The target was a bacterial Sel1 repeat family protein.

Target sequence: MSRAFVKEDDHEREPQYRLPDPDSPYYDEAAAWALIQGADEGNSRSAELATGYRWGDPALKEHMRAILERAQAEGEDRVAQLARRFLRAAG

Starting binder, a nanobody numbered sequentially along its chain: EVQLVESGGGLVQPGRSLTLSCAASGFSIGFYALGWYRQAPGKQRELVAAIMLGSTDYADSVKGRFTISRDNAKNSIYLQMNSLRPEDTALYYCAAEYFLTGKEYWGQGTQVTVSS

Here is the predicted structure of the unmutated complex.
């Protein structure tokens, strides 16, 4: 039980990303974080495959803006850089 | 250095309310997914409520009765528990999981006992 929102379906060992059930009310927010994690690890494609979203997908723009704001407030420069990169790609 | 410290537990009658608090030190909760878990004697630990930046989720057994919240300025997590039932009796833990890496921290727990 290593993630605060990991589901009861824990028979599978979670790989790189611990995404909630796709119909969870916070799936998209978790997916935005997974894309940031993948990019930080140099493995954006694995995060895209796991989440079902491509880098720059407009559906995640508001979540990425929230991540950018929080990263700036917390001094998390690397995350802020990645969130800006996503937002530029989203157009 | 890094700690999560729960408080607010106690003995209460059914139908009453409690507020659990969890104070974080040694790190900022702003970049963490936060949750409350509980474990009753002889049972597995279960997720009660979780909160990310703004999104929340609840176990079915507590929906409409419990509310999780976070206060990043006070570096604290809360669980408002209304309409308490005997089956809510458990040791309640707060937990934090870093969004980027999954690094997690756990509190030691606070006991909630609901009994007439």
């Amino acid at each position: 039980m290593s993630r605060a929102f990991v589901k009861e379906d824990d028979h599978e060992r979670e790989p790189q990303y611990r995404l909630p059930d796709p119909d969870s009310p916070y799936y998209d927010e978790a997916a935005a974080w997974a894309l940031i994690q993948g990019a930080d690890e140099g493995n954006s494609r694995s995060a895209e495959l796991a989440t079902g979203y491509r880098w720059g997908d407009p559906a995640l723009k508001e979540h990425m803006r929230a991540i950018l704001e929080r990263a700036q407030a917390e001094g998390e420069d690397r995350v802020a850089q990645l969130a800006r990169r996503f937002l530029r790609a989203a157009g | 250095e890094v700690q999560l410290v729960e408080s607010g537990g106690g003995l209460v009658q059914p139908g009453r309310s409690l507020t659990l608090s969890c104070a974080a030190s040694g790190f900022s909760i702003g970049f963490y997914a936060l949750g409350w878990y509980r474990q009753a004697p002889g049972k597995q630990r279960e997720l009660v409520a979780a909160i990310m930046l703004g999104s929340t989720d609840y176990a079915d057994s507590v929906k409409g009765r419990f509310t999780i919240s976070r206060d990043n300025a006070k570096n604290s997590i809360y669980l408002q528990m209304n309409s308490l039932r005997p089956e809510d009796t458990a040791l309640y833990y707060c937990a934090a999981e870093y969004f980027l890496t999954g690094k997690e921290y756990w509190g030691q727990g606070t006991q909630v006992t609901v009994s007439s």

Every structure and binding effect described here was computed, not measured.

The first design carried Leu53Val in the binder's CDR2. Leu53 had packed against target Ala66, Ile67 and Arg70 and made a backbone hydrogen bond to Glu29. The mutation was predicted to impair binding, leaving the starting binder as the incumbent. No reliable pose emerged, but the shorter valine may have failed to reach the target helix.

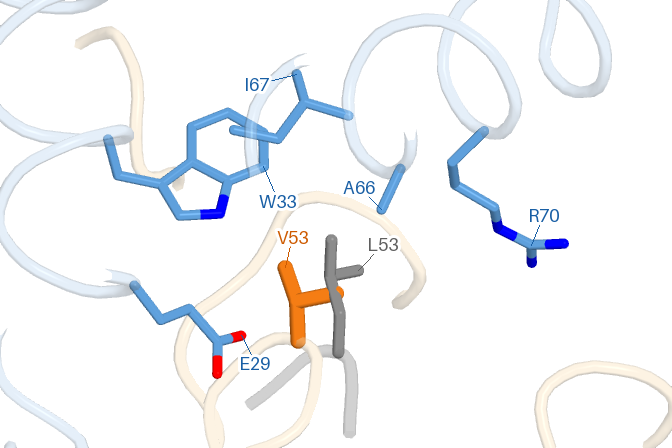
Leu53Val near target Glu29, Ala66, Ile67 and Arg70, with the old side chain gray, the new one orange and target residues blue. Dashes in these pictures mark polar contacts in a single prediction; the description keeps to bonds found in a majority of the models.

Phe99Tyr added a hydroxyl to a CDR3 ring that lay against target Trp33. Relative to the incumbent, it seemed to disfavor the modelled complex and was dropped. The variant could not be placed with confidence, so its contacts offered no explanation.

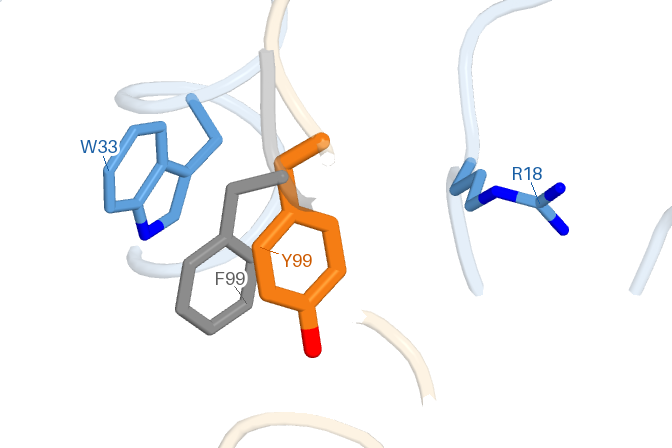
Phe99Tyr with target Arg18 and Trp33.

Ala33Val enlarged a CDR1 residue that touched target Phe5. With valine in place, the binder was expected to bind worse, and alanine stayed. The pose was uncertain, though a branched side chain may have been too bulky beside that ring.

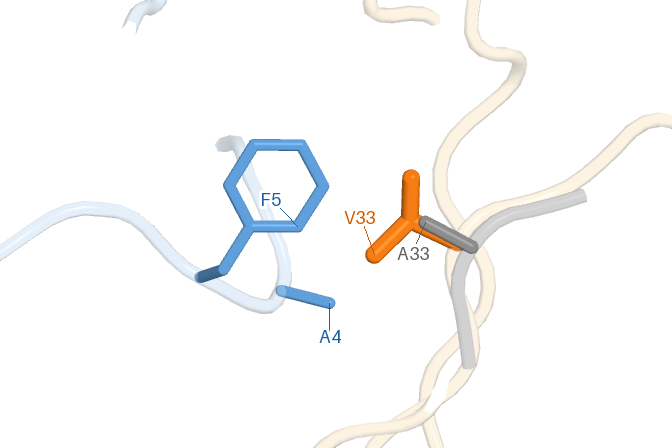
Ala33Val, laid onto the earlier design's pose, with target Ala4 and Phe5.

Tyr98Asp replaced a CDR3 tyrosine hydrogen-bonded to target Glu76. It weakened predicted binding and was discarded. No dependable structure resulted, but exchanging a hydrogen-bond donor for a negative charge near a glutamate plausibly caused repulsion.

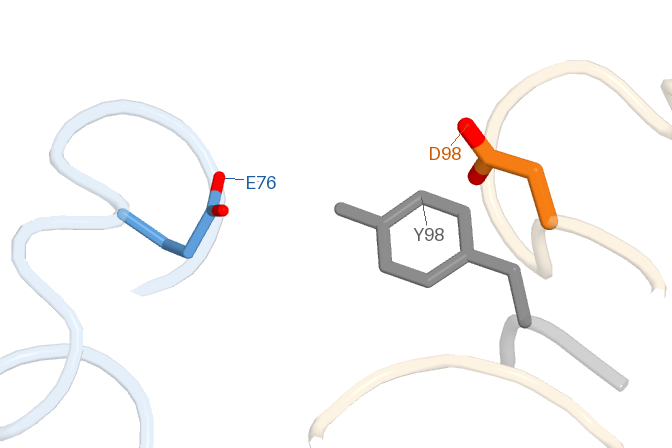
Tyr98Asp with target Glu76.

The next design combined Met52Leu in CDR2 with Gly102Asn in CDR3. Met52 had packed against target Phe5, Tyr26, Glu29 and Ala30, while binder Gly102 had no consistent partner. The pair strongly favored predicted complex formation and became the incumbent. Leu52 kept all those contacts except Phe5, and Asn102 grazed target Arg18. Binder Ala50 gained contact with target Tyr26, while binder Leu47 and Glu97 lost their packing against target Ala4 and Arg3, respectively. Leucine, being less flexible than methionine, may have covered the patch at a lower entropic cost, but neither mutation was tested alone.

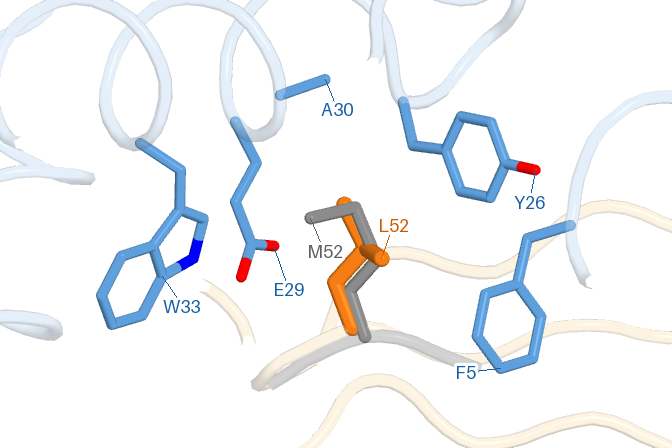
Met52Leu with target Phe5, Tyr26, Glu29 and Ala30.

Phe31Leu altered a CDR1 residue lodged among target Trp33, Arg70, Ala71, Glu74, Glu76 and Val79. With leucine there, the binder was predicted to bind better, and the mutation was carried forward. Leu31 retained all of these but Val79. The packing of binder Leu100 shifted from target Trp33 to Asp40, and binder Asn102 gained a hydrogen bond to target Gln37. A smaller hydrophobic group may have let the neighboring CDR3 settle more comfortably.

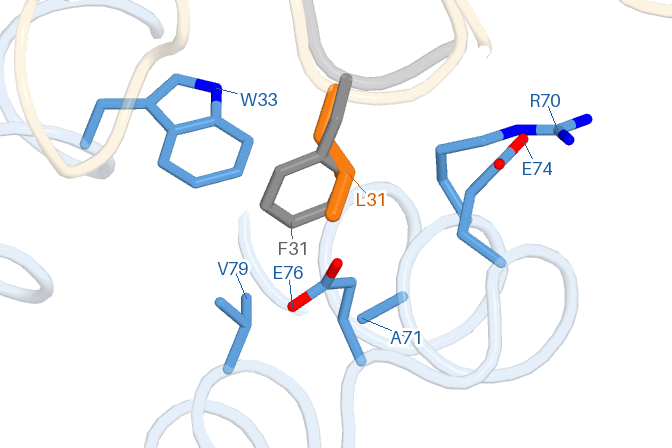
Phe31Leu with target Trp33, Arg70, Ala71, Glu74, Glu76 and Val79.

Ser28Gly and Leu100Gly came together. In CDR1, Ser28 had hydrogen-bonded to target Glu74; in CDR3, Leu100 had packed against target Ile36 and Asp40 and made a backbone hydrogen bond to Gln37. The mutations severely impaired predicted binding and were rejected. Gly28 had no lasting contact, and Gly100 only brushed target Gln37 and Glu41. Binder Asn102 lost its bond to target Gln37, and binder Asn72 its contact with target Arg70. Missing side chains and looser loops probably both mattered, though each mutation's share was unknown.

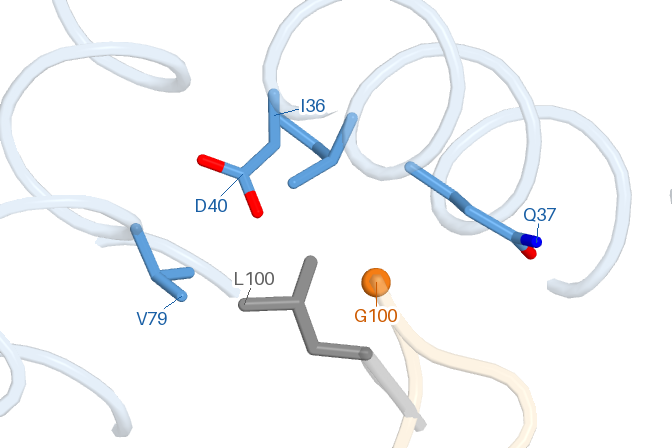
Leu100Gly with target Ile36, Gln37 and Asp40.

Phe99Tyr was then tried on the current incumbent, where Phe99 still rested on target Trp33. It seemed to disfavor the modelled complex strongly and was not kept. Tyr99 touched target Phe5 as well as Trp33, but binder Asn102 lost its hydrogen bond to target Gln37. Accommodating the hydroxyl may have displaced this version of the loop.

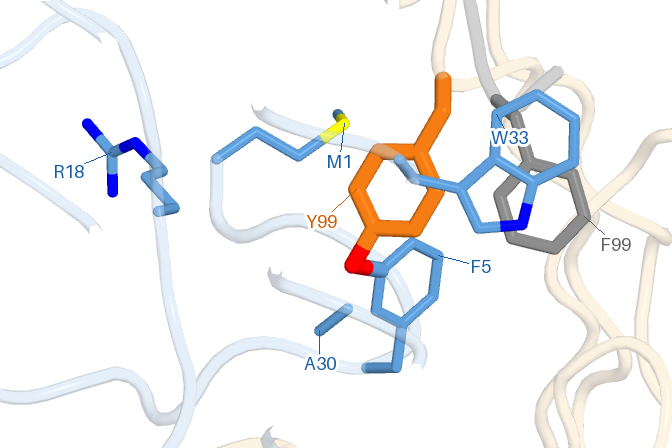
Phe99Tyr with target Phe5, Arg18, Ala30 and Trp33.

Gly54Ala in CDR2 was paired with Glu97Leu in CDR3. Gly54 had made only glancing contact with target Glu29, and binder Glu97 lay against target Ser2. With both in place, the binder was expected to bind better and became the incumbent. Ala54 made a backbone hydrogen bond to target Glu29, and Leu97 packed against target Phe5 and Arg18. Binder Tyr98 gained target Trp33, and binder Phe99 gained target Arg18 and Ala30. Meanwhile, binder Leu53 lost target Trp33 and Ala66, and binder Asn72 lost target Arg70. Leucine probably suited the aromatic ring and the arginine's aliphatic stem, and alanine may have steadied the CDR2 turn, but their effects could not be separated.

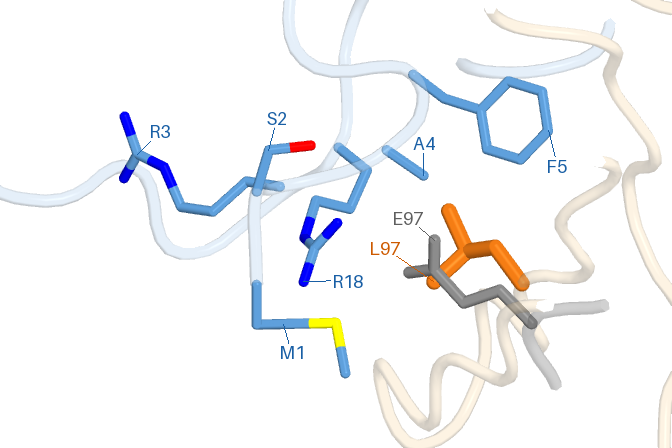
Glu97Leu with target Ser2, Arg3, Phe5 and Arg18.

Phe99Tyr was introduced again, with Phe99 now touching target Arg18, Ala30 and Trp33. In this binder it improved predicted binding and was retained. Tyr99 had the same partners, so the contacts did not explain the gain. The preceding pair of mutations had presumably repositioned the ring enough to accommodate a hydroxyl, illustrating how a substitution's value can depend on its background.

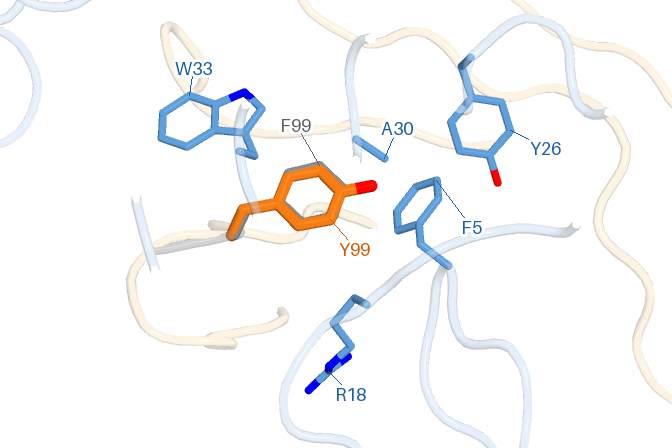
Phe99Tyr with target Arg18, Tyr26, Ala30 and Trp33.

Ser28Lys replaced the serine hydrogen-bonded to target Glu74. Relative to the incumbent, it strongly disfavored predicted complex formation and was dropped. Lys28 scarcely reached the glutamate, although binder Leu53 regained target Ala66 and binder Tyr99 bonded to the backbone of target Arg18. An opposite charge on a long, mobile side chain was apparently no substitute for a short, well-placed hydroxyl.

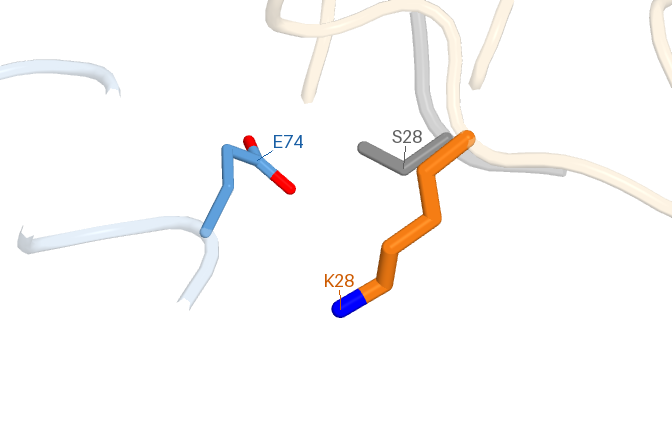
Ser28Lys with target Glu74.

Leu34Ile changed a CDR1 residue that only grazed target Phe5. With isoleucine in place, the binder was expected to bind worse, so leucine stayed. Ile34 made no consistent target contact. So small an interface change explained little, and the cost may have lain in the nanobody's own core packing.

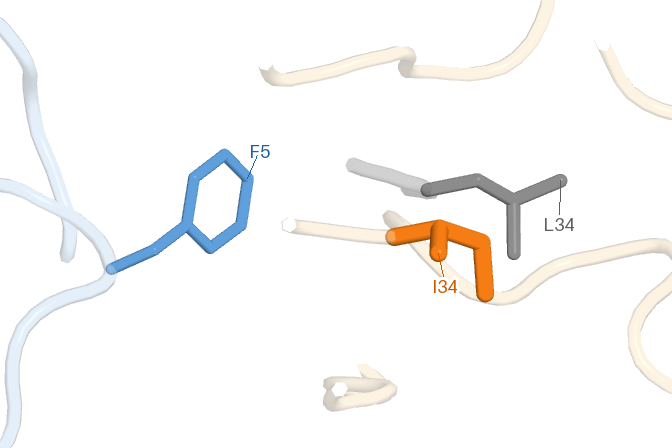
Leu34Ile with target Phe5.

Glu104Arg reversed the charge of a CDR3 residue that formed a salt bridge with target Arg18. It greatly impaired predicted binding and was rejected. Arg104 formed a salt bridge with target Glu8, and binder Tyr99 bonded to the backbone of target Arg18, but the two arginines now sat close together. Turning that attraction into repulsion probably outweighed the new bonds.

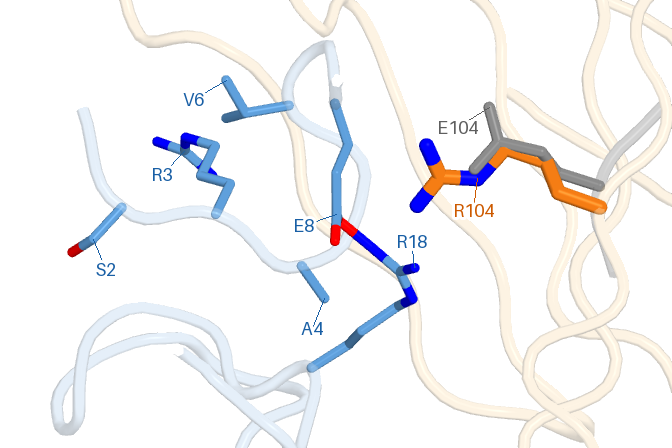
Glu104Arg with target Glu8 and Arg18.

Gly30His in CDR1 accompanied Ala50Trp in CDR2. Gly30 had lightly touched target Arg70 and Glu74, while binder Ala50 packed against target Phe5 and Tyr26. The pair seemed to disfavor the modelled complex heavily, and neither was kept. His30 packed against and hydrogen-bonded to target Glu74 and made a backbone hydrogen bond to target Arg70. Trp50 kept target Tyr26 but lost Phe5, and the binder's own Arg70 approached the target's Arg70. Crowding by tryptophan or repulsion between the arginines could have been responsible.

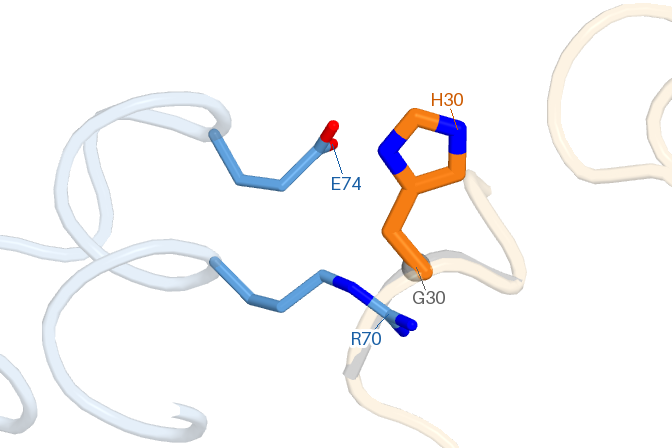
Gly30His with target Arg70 and Glu74.

Gly30Met changed the same glycine, this time alongside Leu97Tyr, whose leucine had packed against target Phe5 and Arg18. With these in place, the binder was predicted to bind far worse, and the incumbent stood. Met30 lay against target Arg70 and Glu74, while Tyr97 kept only target Arg18. Binder Leu53 gained packing with target Ala66 and a backbone hydrogen bond to target Arg70, but the two Arg70 residues again drew close. Both designs that enlarged position 30 thus brought like charges together and lost a contact with target Phe5, leaving either as a possible cause.

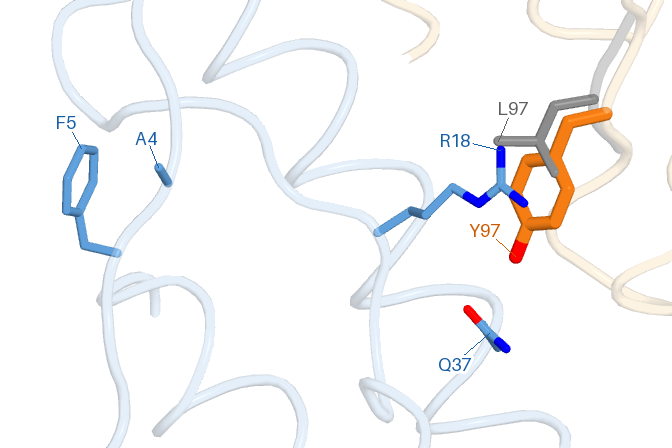
Leu97Tyr with target Phe5 and Arg18.

Asn102Trp enlarged a residue that by now only skimmed target Gln16, Arg18 and Gln37. It impaired computed binding and was set aside. Trp102 packed against target Gln16, Tyr17 and Arg18 and hydrogen-bonded to Gln37, against which binder Leu100 now also packed. However, binder Tyr98 lost its hydrogen bond to target Glu76, suggesting that the new packing pulled CDR3 away from a more valuable interaction.

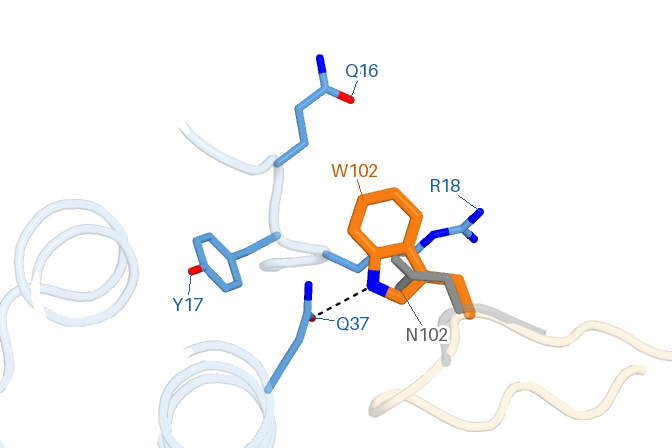
Asn102Trp with target Gln16, Tyr17, Arg18 and Gln37.

Ser55Asn altered a CDR2 serine that packed against target Tyr26 and Glu29 and held the latter through backbone and side-chain hydrogen bonds. It strongly disfavored predicted complex formation and was discarded. Asn55 preserved the bonds but no longer packed against the glutamate, and binder Ala54 lost its backbone bond to it. The larger amide probably disturbed the close fit of the turn around this carboxylate.

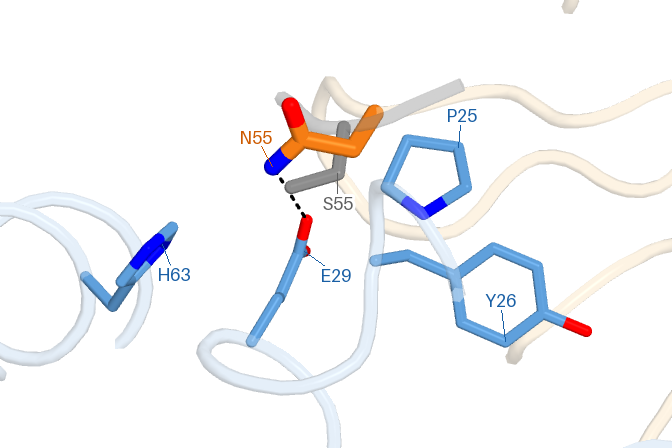
Ser55Asn with target Tyr26 and Glu29.

Ser55Tyr replaced the same serine and was combined with Asp57Val, at a CDR2 position touching target Pro25 and Tyr26. With both present, the binder was expected to bind far worse, and neither was adopted. Tyr55 spread over target Pro25, Tyr26, Glu29 and His63, hydrogen-bonding to His63 instead of Glu29, and Val57 kept only target Tyr26. Binder Ala50 lost that tyrosine, while binder Leu53 and Leu100 gained packing against target Glu29 and Gln37, respectively. Broader contact apparently did not repay the lost bonds to the glutamate, though the valine may also have contributed.

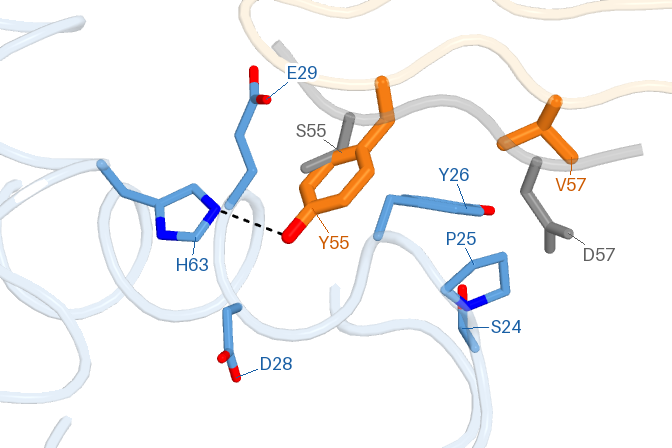
Ser55Tyr and Asp57Val with target Pro25, Tyr26, Glu29 and His63.

The best design overall carried Phe31Leu, Met52Leu, Gly54Ala, Glu97Leu, Phe99Tyr and Gly102Asn. It had a confidently modelled interface and was predicted to bind far better than the starting nanobody.

Final sequence: EVQLVESGGGLVQPGRSLTLSCAASGFSIGLYALGWYRQAPGKQRELVAAILLASTDYADSVKGRFTISRDNAKNSIYLQMNSLRPEDTALYYCAALYYLTNKEYWGQGTQVTVSS

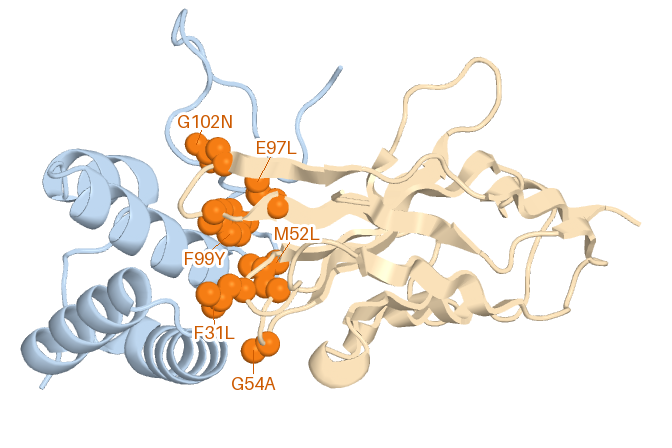
The final complex, with the target pale blue, the binder pale orange and side chains that differ from the start as orange spheres.

Against this target, the predictions favored moderately sized hydrophobic side chains. Binder Leu31 sat between target Trp33 and the Arg70 to Glu76 stretch, Leu52 on target Tyr26 and Glu29, Leu53 on target Ile67 and Arg70, Leu97 on target Phe5 and Arg18, and Leu100 on target Ile36 and Asp40. Aromatic rings at binder positions 98 and 99 covered target Trp33, with tyrosine preferred at 99 only once Ala54 and Leu97 were present. The predictions also favored closely matched polar partners: the binder's 53 to 55 turn, with serine at 55, for target Glu29; Ser28 for target Glu74; Tyr98 for target Glu76; and the acidic Glu104 for target Arg18.

They disfavored beta-branched replacements at binder positions 33, 34 and 53, a negative charge at 98, a positive charge at 28 or 104, and larger residues at 55. Tryptophan at 102 also fared poorly, as did paired mutations that enlarged 30 together with 50 or 97, or stripped 28 and 100 to glycine. Preserving well-placed hydrogen bonds and salt bridges generally served predicted binding better than adding contacts through bulk.